The target is a response regulatory domain-containing protein from Flavobacteriaceae.

Target sequence: MNNKENLKILLTDDDPDDRDLFKEAISELNLKHPVEYCVNGLELLERLKSGGENPDLIFLDLNMPMLSGVETLEEIRKDPRFKNIPIIAIYSTSSSEADHKKTFLSGANAYVTKPVCFKQLKLLLEKVIETDWSKQIADSNMETFVISISK

Starting minibinder sequence: QEMSEEAREFYREAIDELLDGKLTAEDIEELMEIIEKEIKKYPDKEVAERLKQFYEYLKKKLEEMQ

This is the structural model for those sequences.
């Protein structure tokens, strides 16, 4: 069976509209990947540490209240059980090379600016799901770290 | 404004304790009281808001345990 058909995806984002949009994009693309949702970094950390099945892929919004995405990322990577889970950092404001570097050094595997419309979100999902994350993580570098969404 | 080192250490320790998964309902109630006192130390809106949100998270967790 193709490895890409049943990815366990976890999205962490504090904005319910963003979570709803993500859910709609999965449904419209007819993706059969189970998706789990967390509303903040503490919920994500508790979910991971509870001993349930690890997700195959995490989307992590960096702009979260209470515990920032970078702080959440740092806590995840402290635990060797989670060091190999692909984490895609999503930033909702303009970002600098310093922000990209900080996020990379904190253990994210990819960085993307939050999609501004439904079409861009669908393109992001397709690109991310089609990526071979085993290889991407093994080749980890700043040149492939930032994901650009095109029309 | 940047969060003080003292506030950051407090916040980190509280999060680590919660994530260890060994807190009783009484421990969570005690942590919530400590957080309320810490909120008063920081009139800075950003720090106080982060602590307030952590308080509300603990409150919900406490309700789930009862």
């Amino acid at each position: 069976m193709n490895n890409k058909e049943n990815l366990k995806i976890l999205l962490t984002d504090d904005d319910p509209d963003d979570r709803d949009l993500f859910k709609e994009a999965i449904s419209e693309l007819n993706l059969k990947h189970p998706v789990e949702y967390c509303v903040n970094g503490l919920e994500l950390l508790e979910r991971l540490k509870s001993g349930g099945e690890n997700p195959d892929l995490i989307f992590l919004d960096l702009n979260m209240p209470m515990l920032s995405g970078v702080e959440t990322l740092e806590e995840i990577r402290k635990d060797p059980r989670f060091k190999n889970i692909p984490i895609i950092a999503i930033y909702s404001t303009s970002s600098s090379e310093a922000d990209h570097k900080k996020t990379f050094l904190s253990g994210a595997n990819a960085y993307v600016t939050k999609p501004v419309c439904f079409k861009q979100l669908k393109l992001l999902l397709e690109k991310v799901i089609e990526t071979d994350w085993s290889k991407q993580i093994a080749d980890s570098n700043m040149e492939t770290f930032v994901i650009s969404i095109s029309k | 404004q940047e969060m003080s080192e003292e506030a950051r250490e407090f916040y980190r320790e509280a999060i680590d304790e919660l994530l260890d998964g060994k807190l009783t309902a009484e421990d969570i109630e005690e942590l919530m009281e400590i957080i309320e006192k810490e909120i008063k130390k920081y009139p800075d809106k950003e720090v106080a808001e982060r602590l307030k949100q952590f308080y509300e998270y603990l409150k919900k967790k406490l309700e789930e345990m009862q």

All structures and changes in binding described here are computed predictions, not laboratory measurements.

What do the swaps D27E, in helix 2, and K61F, in helix 3, do for the starting binder? It has no reliable placement on the target, so neither old residue has contacts to assign. The pair comes out behind in the prediction, and the starting design remains the parent, the best so far and the base for new swaps. The variant cannot be placed either, so contacts offer no explanation.

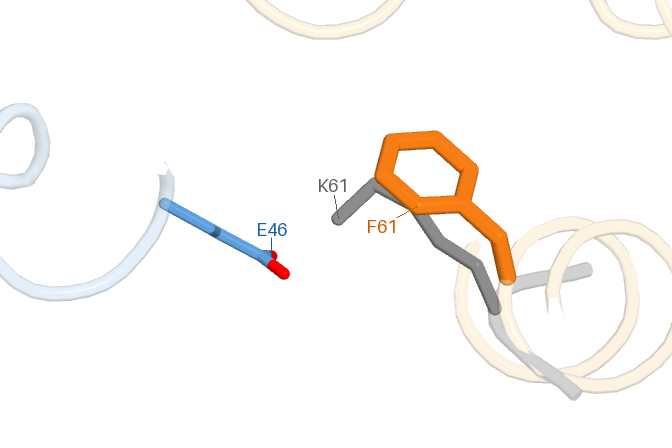
K61F near target Glu46, with the old side chain gray, the new one orange and target residues blue. Dashes in these pictures mark polar contacts in a single prediction; the description keeps to bonds found in a majority of the models.

How does the binder fare with I15V and L18F in helix 1, I35T in helix 2 and E64R in helix 3? Again the old residues have no known partners. This set is predicted to bind better and becomes the parent. The binder now settles onto the target, with Phe18 against target Leu42 and Glu46 and Val15 grazing Leu42, while Thr35 and Arg64 make no lasting contact. The broad ring plausibly supplies a foothold, though the round isolates no single swap.

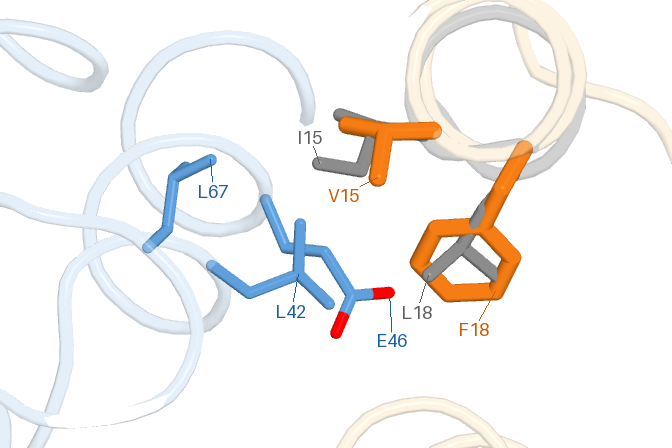
L18F and I15V with target Leu42, Glu46 and Leu67.

What happens with D16N and Y57R? Binder Asp16 sits near the like charge of target Glu75, while Tyr57, in helix 3, lies against target Leu42, Glu46 and Met66 and hydrogen-bonds to Glu46. The calculation strongly disfavors the pair, and the parent stays. The variant has no dependable placement. Any relief from neutralizing the aspartate is probably outweighed by putting a flexible, charged chain where a ring covered nonpolar surface.

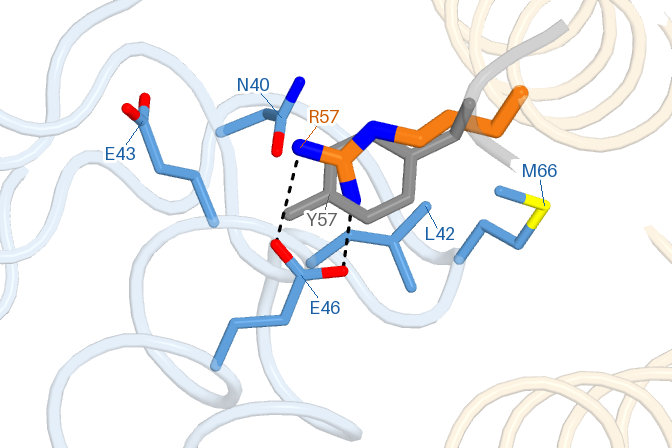
Y57R with target Asn40, Leu42, Glu43, Glu46 and Met66.

What follows from Y11L, Q53P, Y57M and R64K together? Binder Tyr11 and Gln53 hydrogen-bond to the backbone of target Met66, Tyr57 spans target Leu42, Glu46 and Met66, and Arg64 has no regular partner. The variant comes out far behind in the prediction and is dropped. It no longer docks convincingly. Proline may distort helix 3, and several hydrogen-bond donors disappear with this set, so the blame cannot be divided.

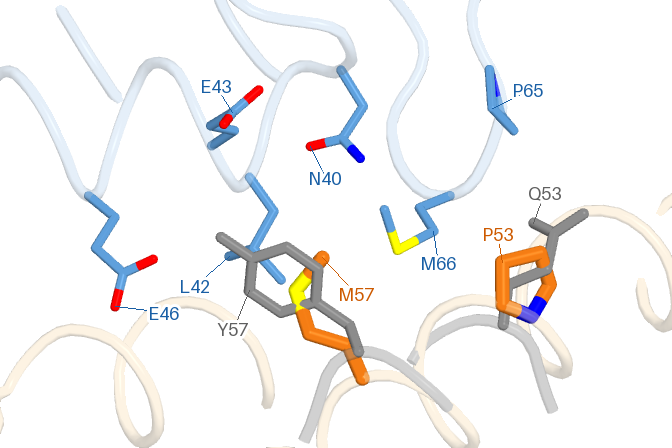
Y57M and Q53P with target Asn40, Leu42, Glu43, Glu46, Pro65 and Met66.

How do E17K, in helix 1, and K60R, in helix 3, compare with the parent? Neither old residue consistently reaches the target. The swaps are predicted to stabilize the complex, and both are kept. Arg60 forms a salt bridge with target Glu43, perhaps because its guanidinium group reaches farther and pairs well with a carboxylate. The binder also shifts: Met3 and Val15 meet target Met66, Arg12 pairs with target Glu71, and Asp16 leaves target Glu75, although Tyr11 loses its hydrogen bond.

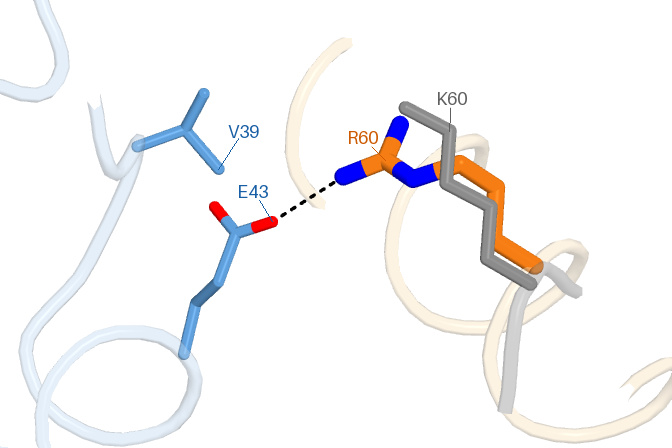
K60R with target Val39 and Glu43, the old binder overlaid on the new pose.

What is the effect of L19N with R50Q? Binder Leu19 rests on target Glu75, and Arg50, in helix 3, forms a salt bridge with target Asp14 while leaning on Pro65. The variant is predicted to bind far worse, so the parent stands. No trustworthy arrangement emerges. Glutamine lacks the charge for that bridge and asparagine offers less nonpolar surface than leucine, and either loss could matter.

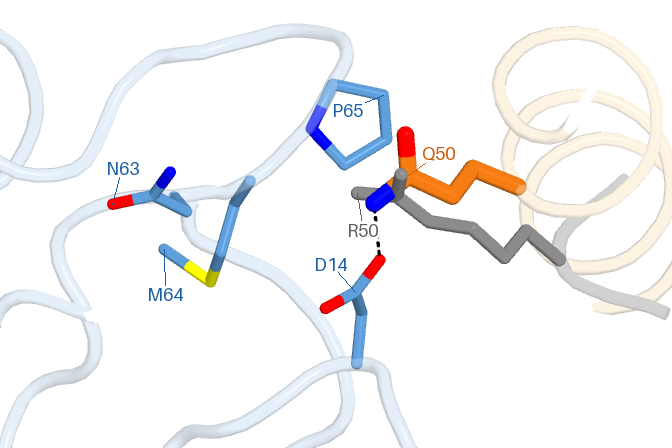
R50Q with target Asp14, Asn63, Met64 and Pro65.

Where do R12I, R50E, F54I and Y57L take the design? Binder Arg12 and Arg50 pair with target Glu71 and Asp14 respectively, Phe54 touches target Met66, and Tyr57 covers target Leu42, Glu43 and Glu46. The set is predicted to destabilize the complex greatly and is discarded. The binder loses its defined position, plausibly because two rings and two salt bridges go at once and an acid would face Asp14.

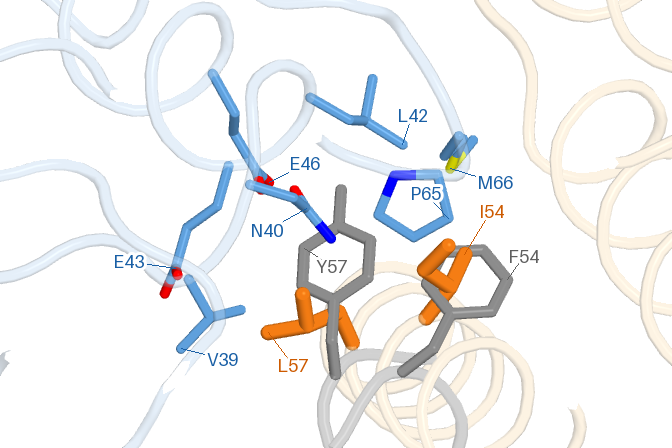
Y57L and F54I with target Val39, Asn40, Leu42, Glu43, Glu46, Pro65 and Met66.

What if two arginines in helix 3 become tyrosines, through R50Y and R60Y? In the parent they bridge to target Asp14 and Glu43. This round is heavily disfavored by the calculation, and neither swap is kept. The variant's placement is uncertain, which suggests that neutral rings cannot replace positive charge opposite at least one of these acids.

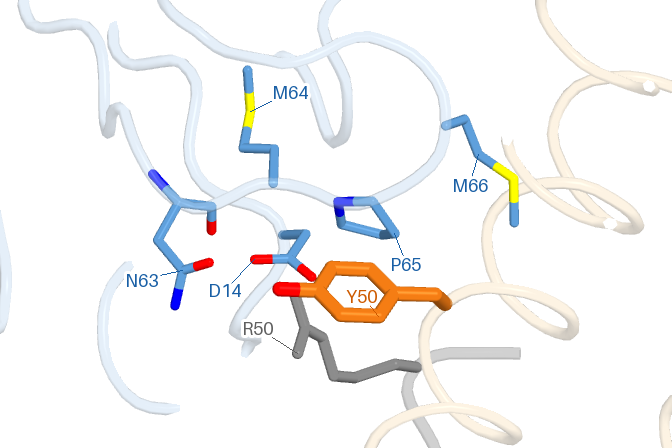
R50Y with target Asp14, Asn63, Met64, Pro65 and Met66, the variant overlaid on the parent's pose.

What comes of V15I and L19M in helix 1? Binder Val15 sits against target Leu42 and Met66, and Leu19 against target Glu75. The pair falls far behind in the prediction, leaving the parent in place. Although both swaps are conservative, no clear binding mode survives. This face of the helix may have little room for bulkier or longer side chains.

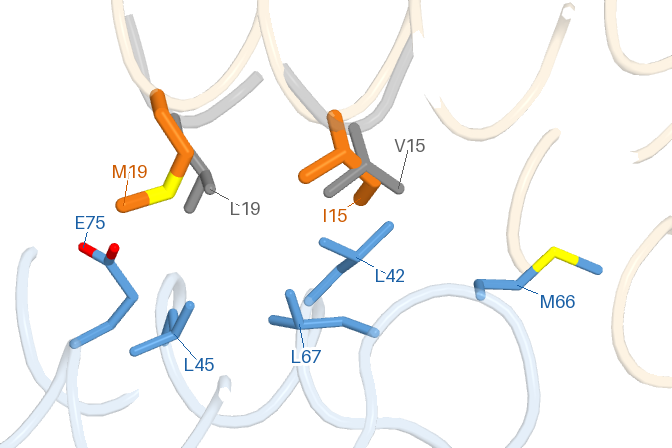
V15I and L19M with target Leu42, Leu45, Met66, Leu67 and Glu75, the variant overlaid on the parent's pose.

How does the binder respond to Y11I and E46Y? Its Tyr11 touches target Met66, while its own Glu46, in helix 3, has no stable target contact. The calculation favors the pair, which is carried forward. Ile11 still meets Met66, and Tyr46 lies against target Asp15 and hydrogen-bonds to it. Trading an acid for a hydrogen-bond donor probably suits this acidic loop. Other contacts change too, however: binder Val15 moves to target Glu75, Asp16 returns near it, and Arg12 loses its salt bridge.

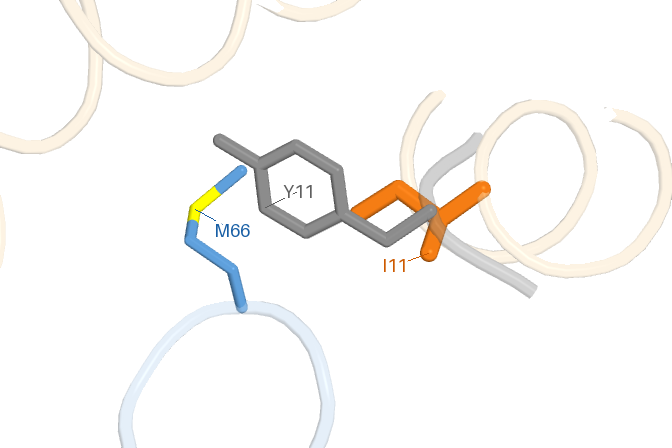
Y11I with target Met66, the old binder overlaid on the new pose.

What do A14V and K61F do to this parent? Binder Ala14 stays clear of the target, whereas Lys61 forms a salt bridge with target Glu46. The variant is predicted to bind better and takes over as parent. Phe61 now rests against Glu46, and Val14 remains out of contact. K61F was part of a losing pair in the opening round, so the ring may help only once the binder is seated, or the accompanying swaps may make the difference.

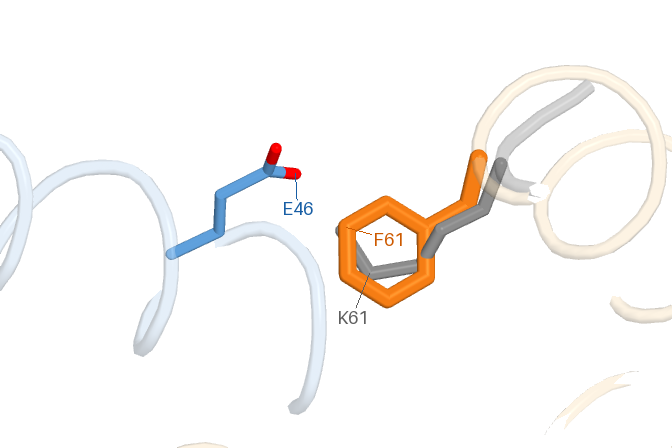
K61F with target Glu46.

What about F10A and E13F in helix 1, together with I28L in helix 2? None of the old residues holds a contact with the target. The trio comes out ahead in the prediction and is retained. The new side chains make no lasting contact either, but binder Ala7 gains target Met66, Arg12 bridges to target Glu75, and Arg50 meets target Pro65. The benefit is probably indirect, perhaps through repacking of the binder's helices.

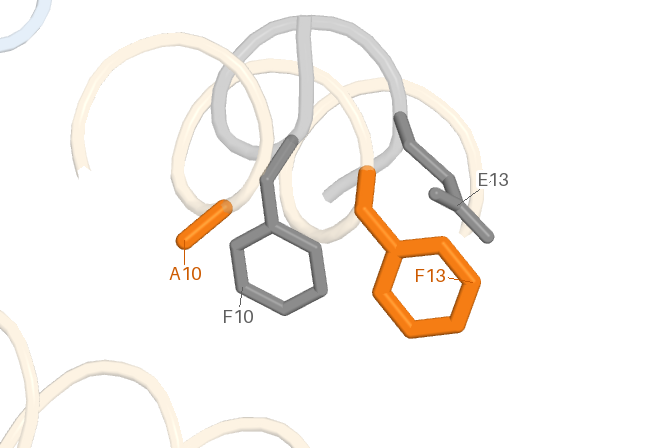
F10A and E13F, with no target residue near enough to draw.

What results from reversing two charges in helix 2, with E30K and K40E? Binder Glu30 and Lys40 have no persistent target partners. The prediction is essentially level, and the parent is kept. The replacements find no partners either, which likely explains the indifference.

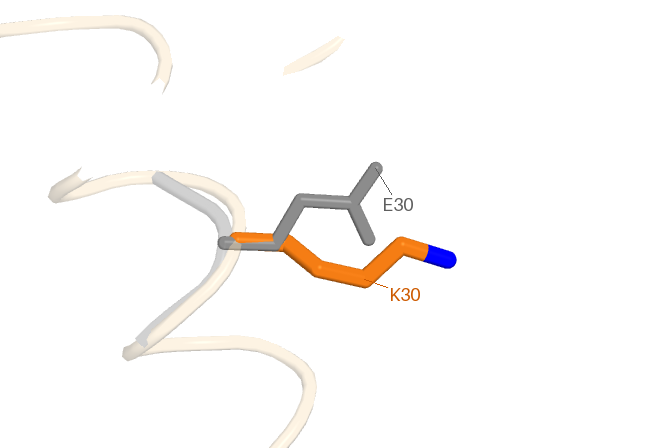
E30K, with no target residue near enough to draw.

How do M3F, F18I, R60K and R64M work out together? Binder Met3, in a loop, touches target Met66, and Phe18 covers target Leu45, Glu46 and Lys49. Arg60 now only brushes target Val39, while Arg64 bridges to target Glu46. The variant is predicted to bind about as well as the parent and is not adopted. Phe3 reaches target Pro65 and Met66, and Ile18 meets target Leu42 and Glu46, but Lys60 and Met64 are disengaged and Tyr46 loses its hydrogen bond. New nonpolar packing along helix 1 may offset the lost polar contacts.

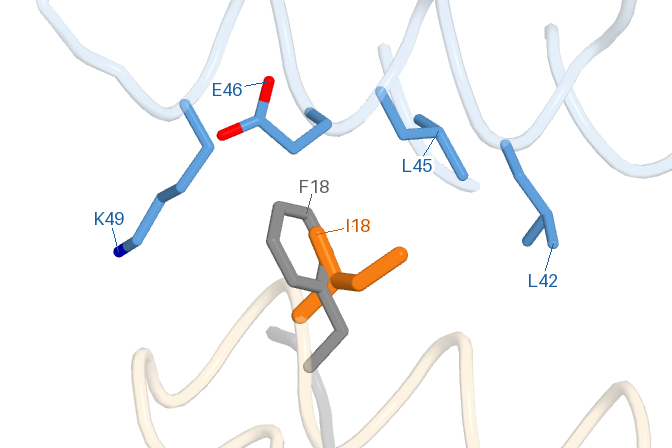
F18I with target Leu42, Leu45, Glu46 and Lys49.

Where does M3L with R8K land? Binder Met3 lies on target Met66, and Arg8, in helix 1, has no regular partner. The calculation shows no real preference, so the parent continues. Leu3 keeps the Met66 contact and Lys8 stays free, though Ala7 slips off Met66. Leucine seems an adequate nonpolar substitute in this setting.

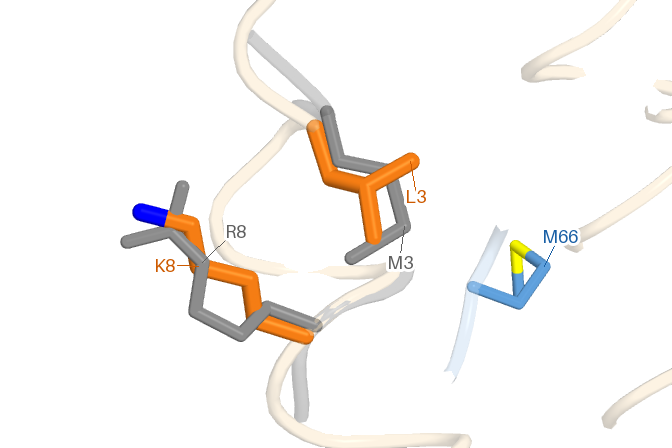
M3L and R8K with target Met66.

And if M3L is paired with I39V? Met3 again starts on target Met66, while binder Ile39, in helix 2, does not engage the target. This pair is predicted to destabilize the complex severely and is rejected. Leu3 and Ala7 lose Met66, Ile11 leaves target Leu67, and Arg12 switches from target Glu75 to Glu71. Since M3L was tolerated alongside R8K, suspicion falls on I39V or the combination, perhaps through altered packing within the binder.

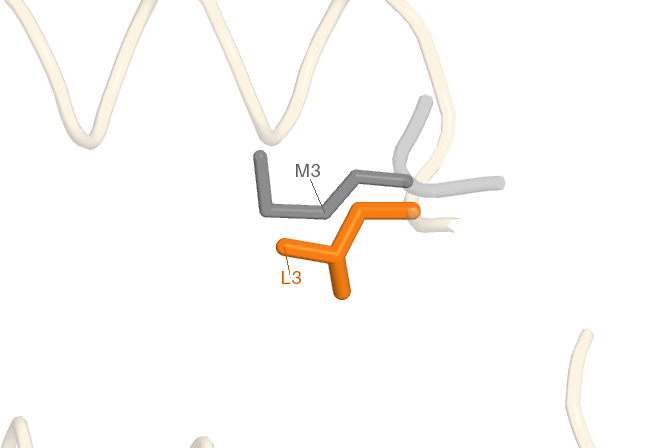
M3L, with the old binder overlaid on the new pose and no target residue near enough to draw.

What do E2N, in the N-terminal loop, and K52R, in helix 3, bring? Neither old residue keeps hold of the target. Predicted binding is about the same, and the parent remains. Both new residues stay uninvolved. Binder Arg50 trades its salt bridge to target Asp14 for a hydrogen bond to that residue's backbone and moves from target Asn63 and Pro65 to Pro16, changes that may roughly cancel.

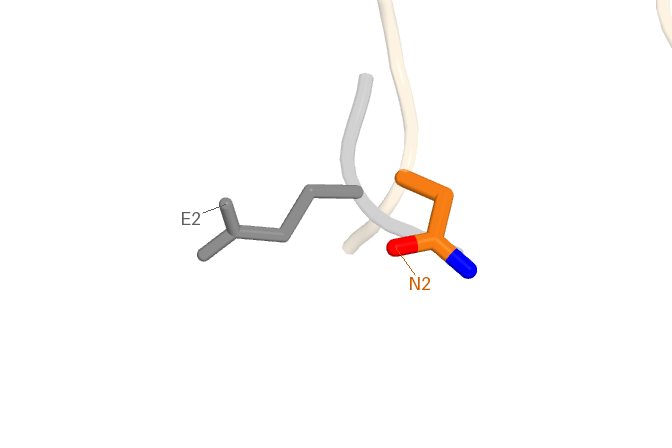
E2N, with no target residue near enough to draw.

How does F18Y fare alongside R64E? Binder Phe18 lies across target Leu45, Glu46 and Lys49, and Arg64 pairs with that same Glu46. The calculation strongly disfavors the variant, and it is set aside. Tyr18 keeps Glu46 and Lys49 but loses Leu45, while Glu64 puts a negative charge beside Glu46. Turning attraction into repulsion is a likely cause, though the added hydroxyl may also suit the nonpolar patch poorly.

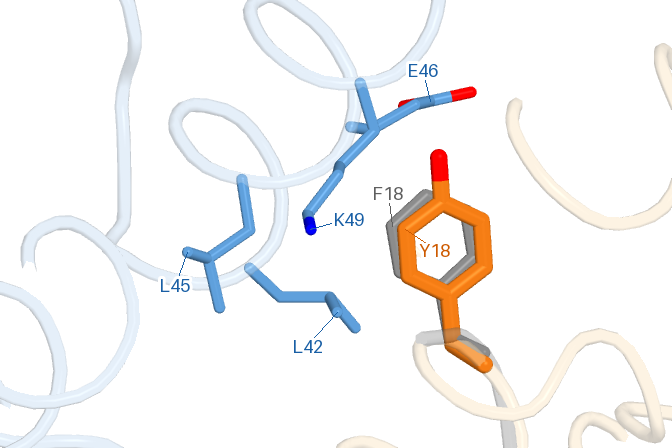
F18Y with target Leu42, Leu45, Glu46 and Lys49.

The best design overall is the parent established by F10A, E13F and I28L, which also carries Y11I, A14V, I15V, E17K, L18F, I35T, E46Y, K60R, K61F and E64R. It is predicted to bind far better than the start, with a confidently modelled interface.

Final sequence: QEMSEEAREAIRFVVDKFLDGKLTAEDLEELMEITEKEIKKYPDKYVAERLKQFYEYLKRFLERMQ

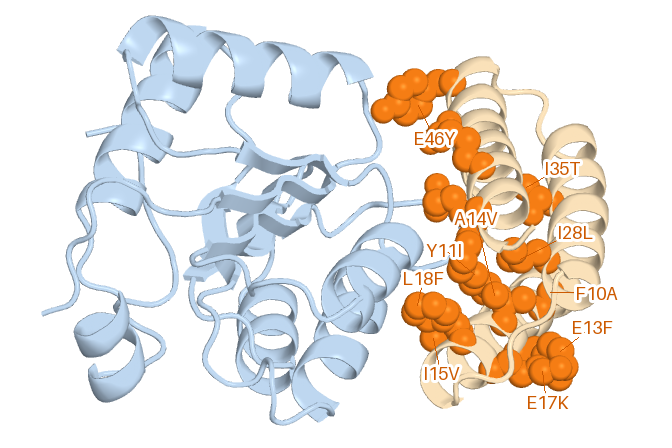
The whole final complex, with the target pale blue, the binder pale orange and side chains that differ from the start as orange spheres.

Against this target, the predictions favor a nonpolar face on binder helices 1 and 3, bordered by partners for the target's acids. Binder Met3, Ala7, Ile11, Leu51 and Phe54 gather around target Met66, with Val15 on neighboring Leu67. Rings at binder positions 18, 57 and 61 cover the target helix from Leu42 to Lys49, although isoleucine at 18 is tolerated in one combination. Binder Arg12, Arg50 and Arg64 pair with target Glu75, Asp14 and Glu46 respectively, and binder Tyr46 hydrogen-bonds to target Asp15.

Every variant that replaces binder Arg50 or Tyr57 falls far behind in the prediction, though always with other swaps present. With the same caveat, the calculations argue against an acid at binder position 64, proline within helix 3, bulkier or longer side chains at 15 and 19 together, and trimming Ile39, even though that residue lies outside the interface.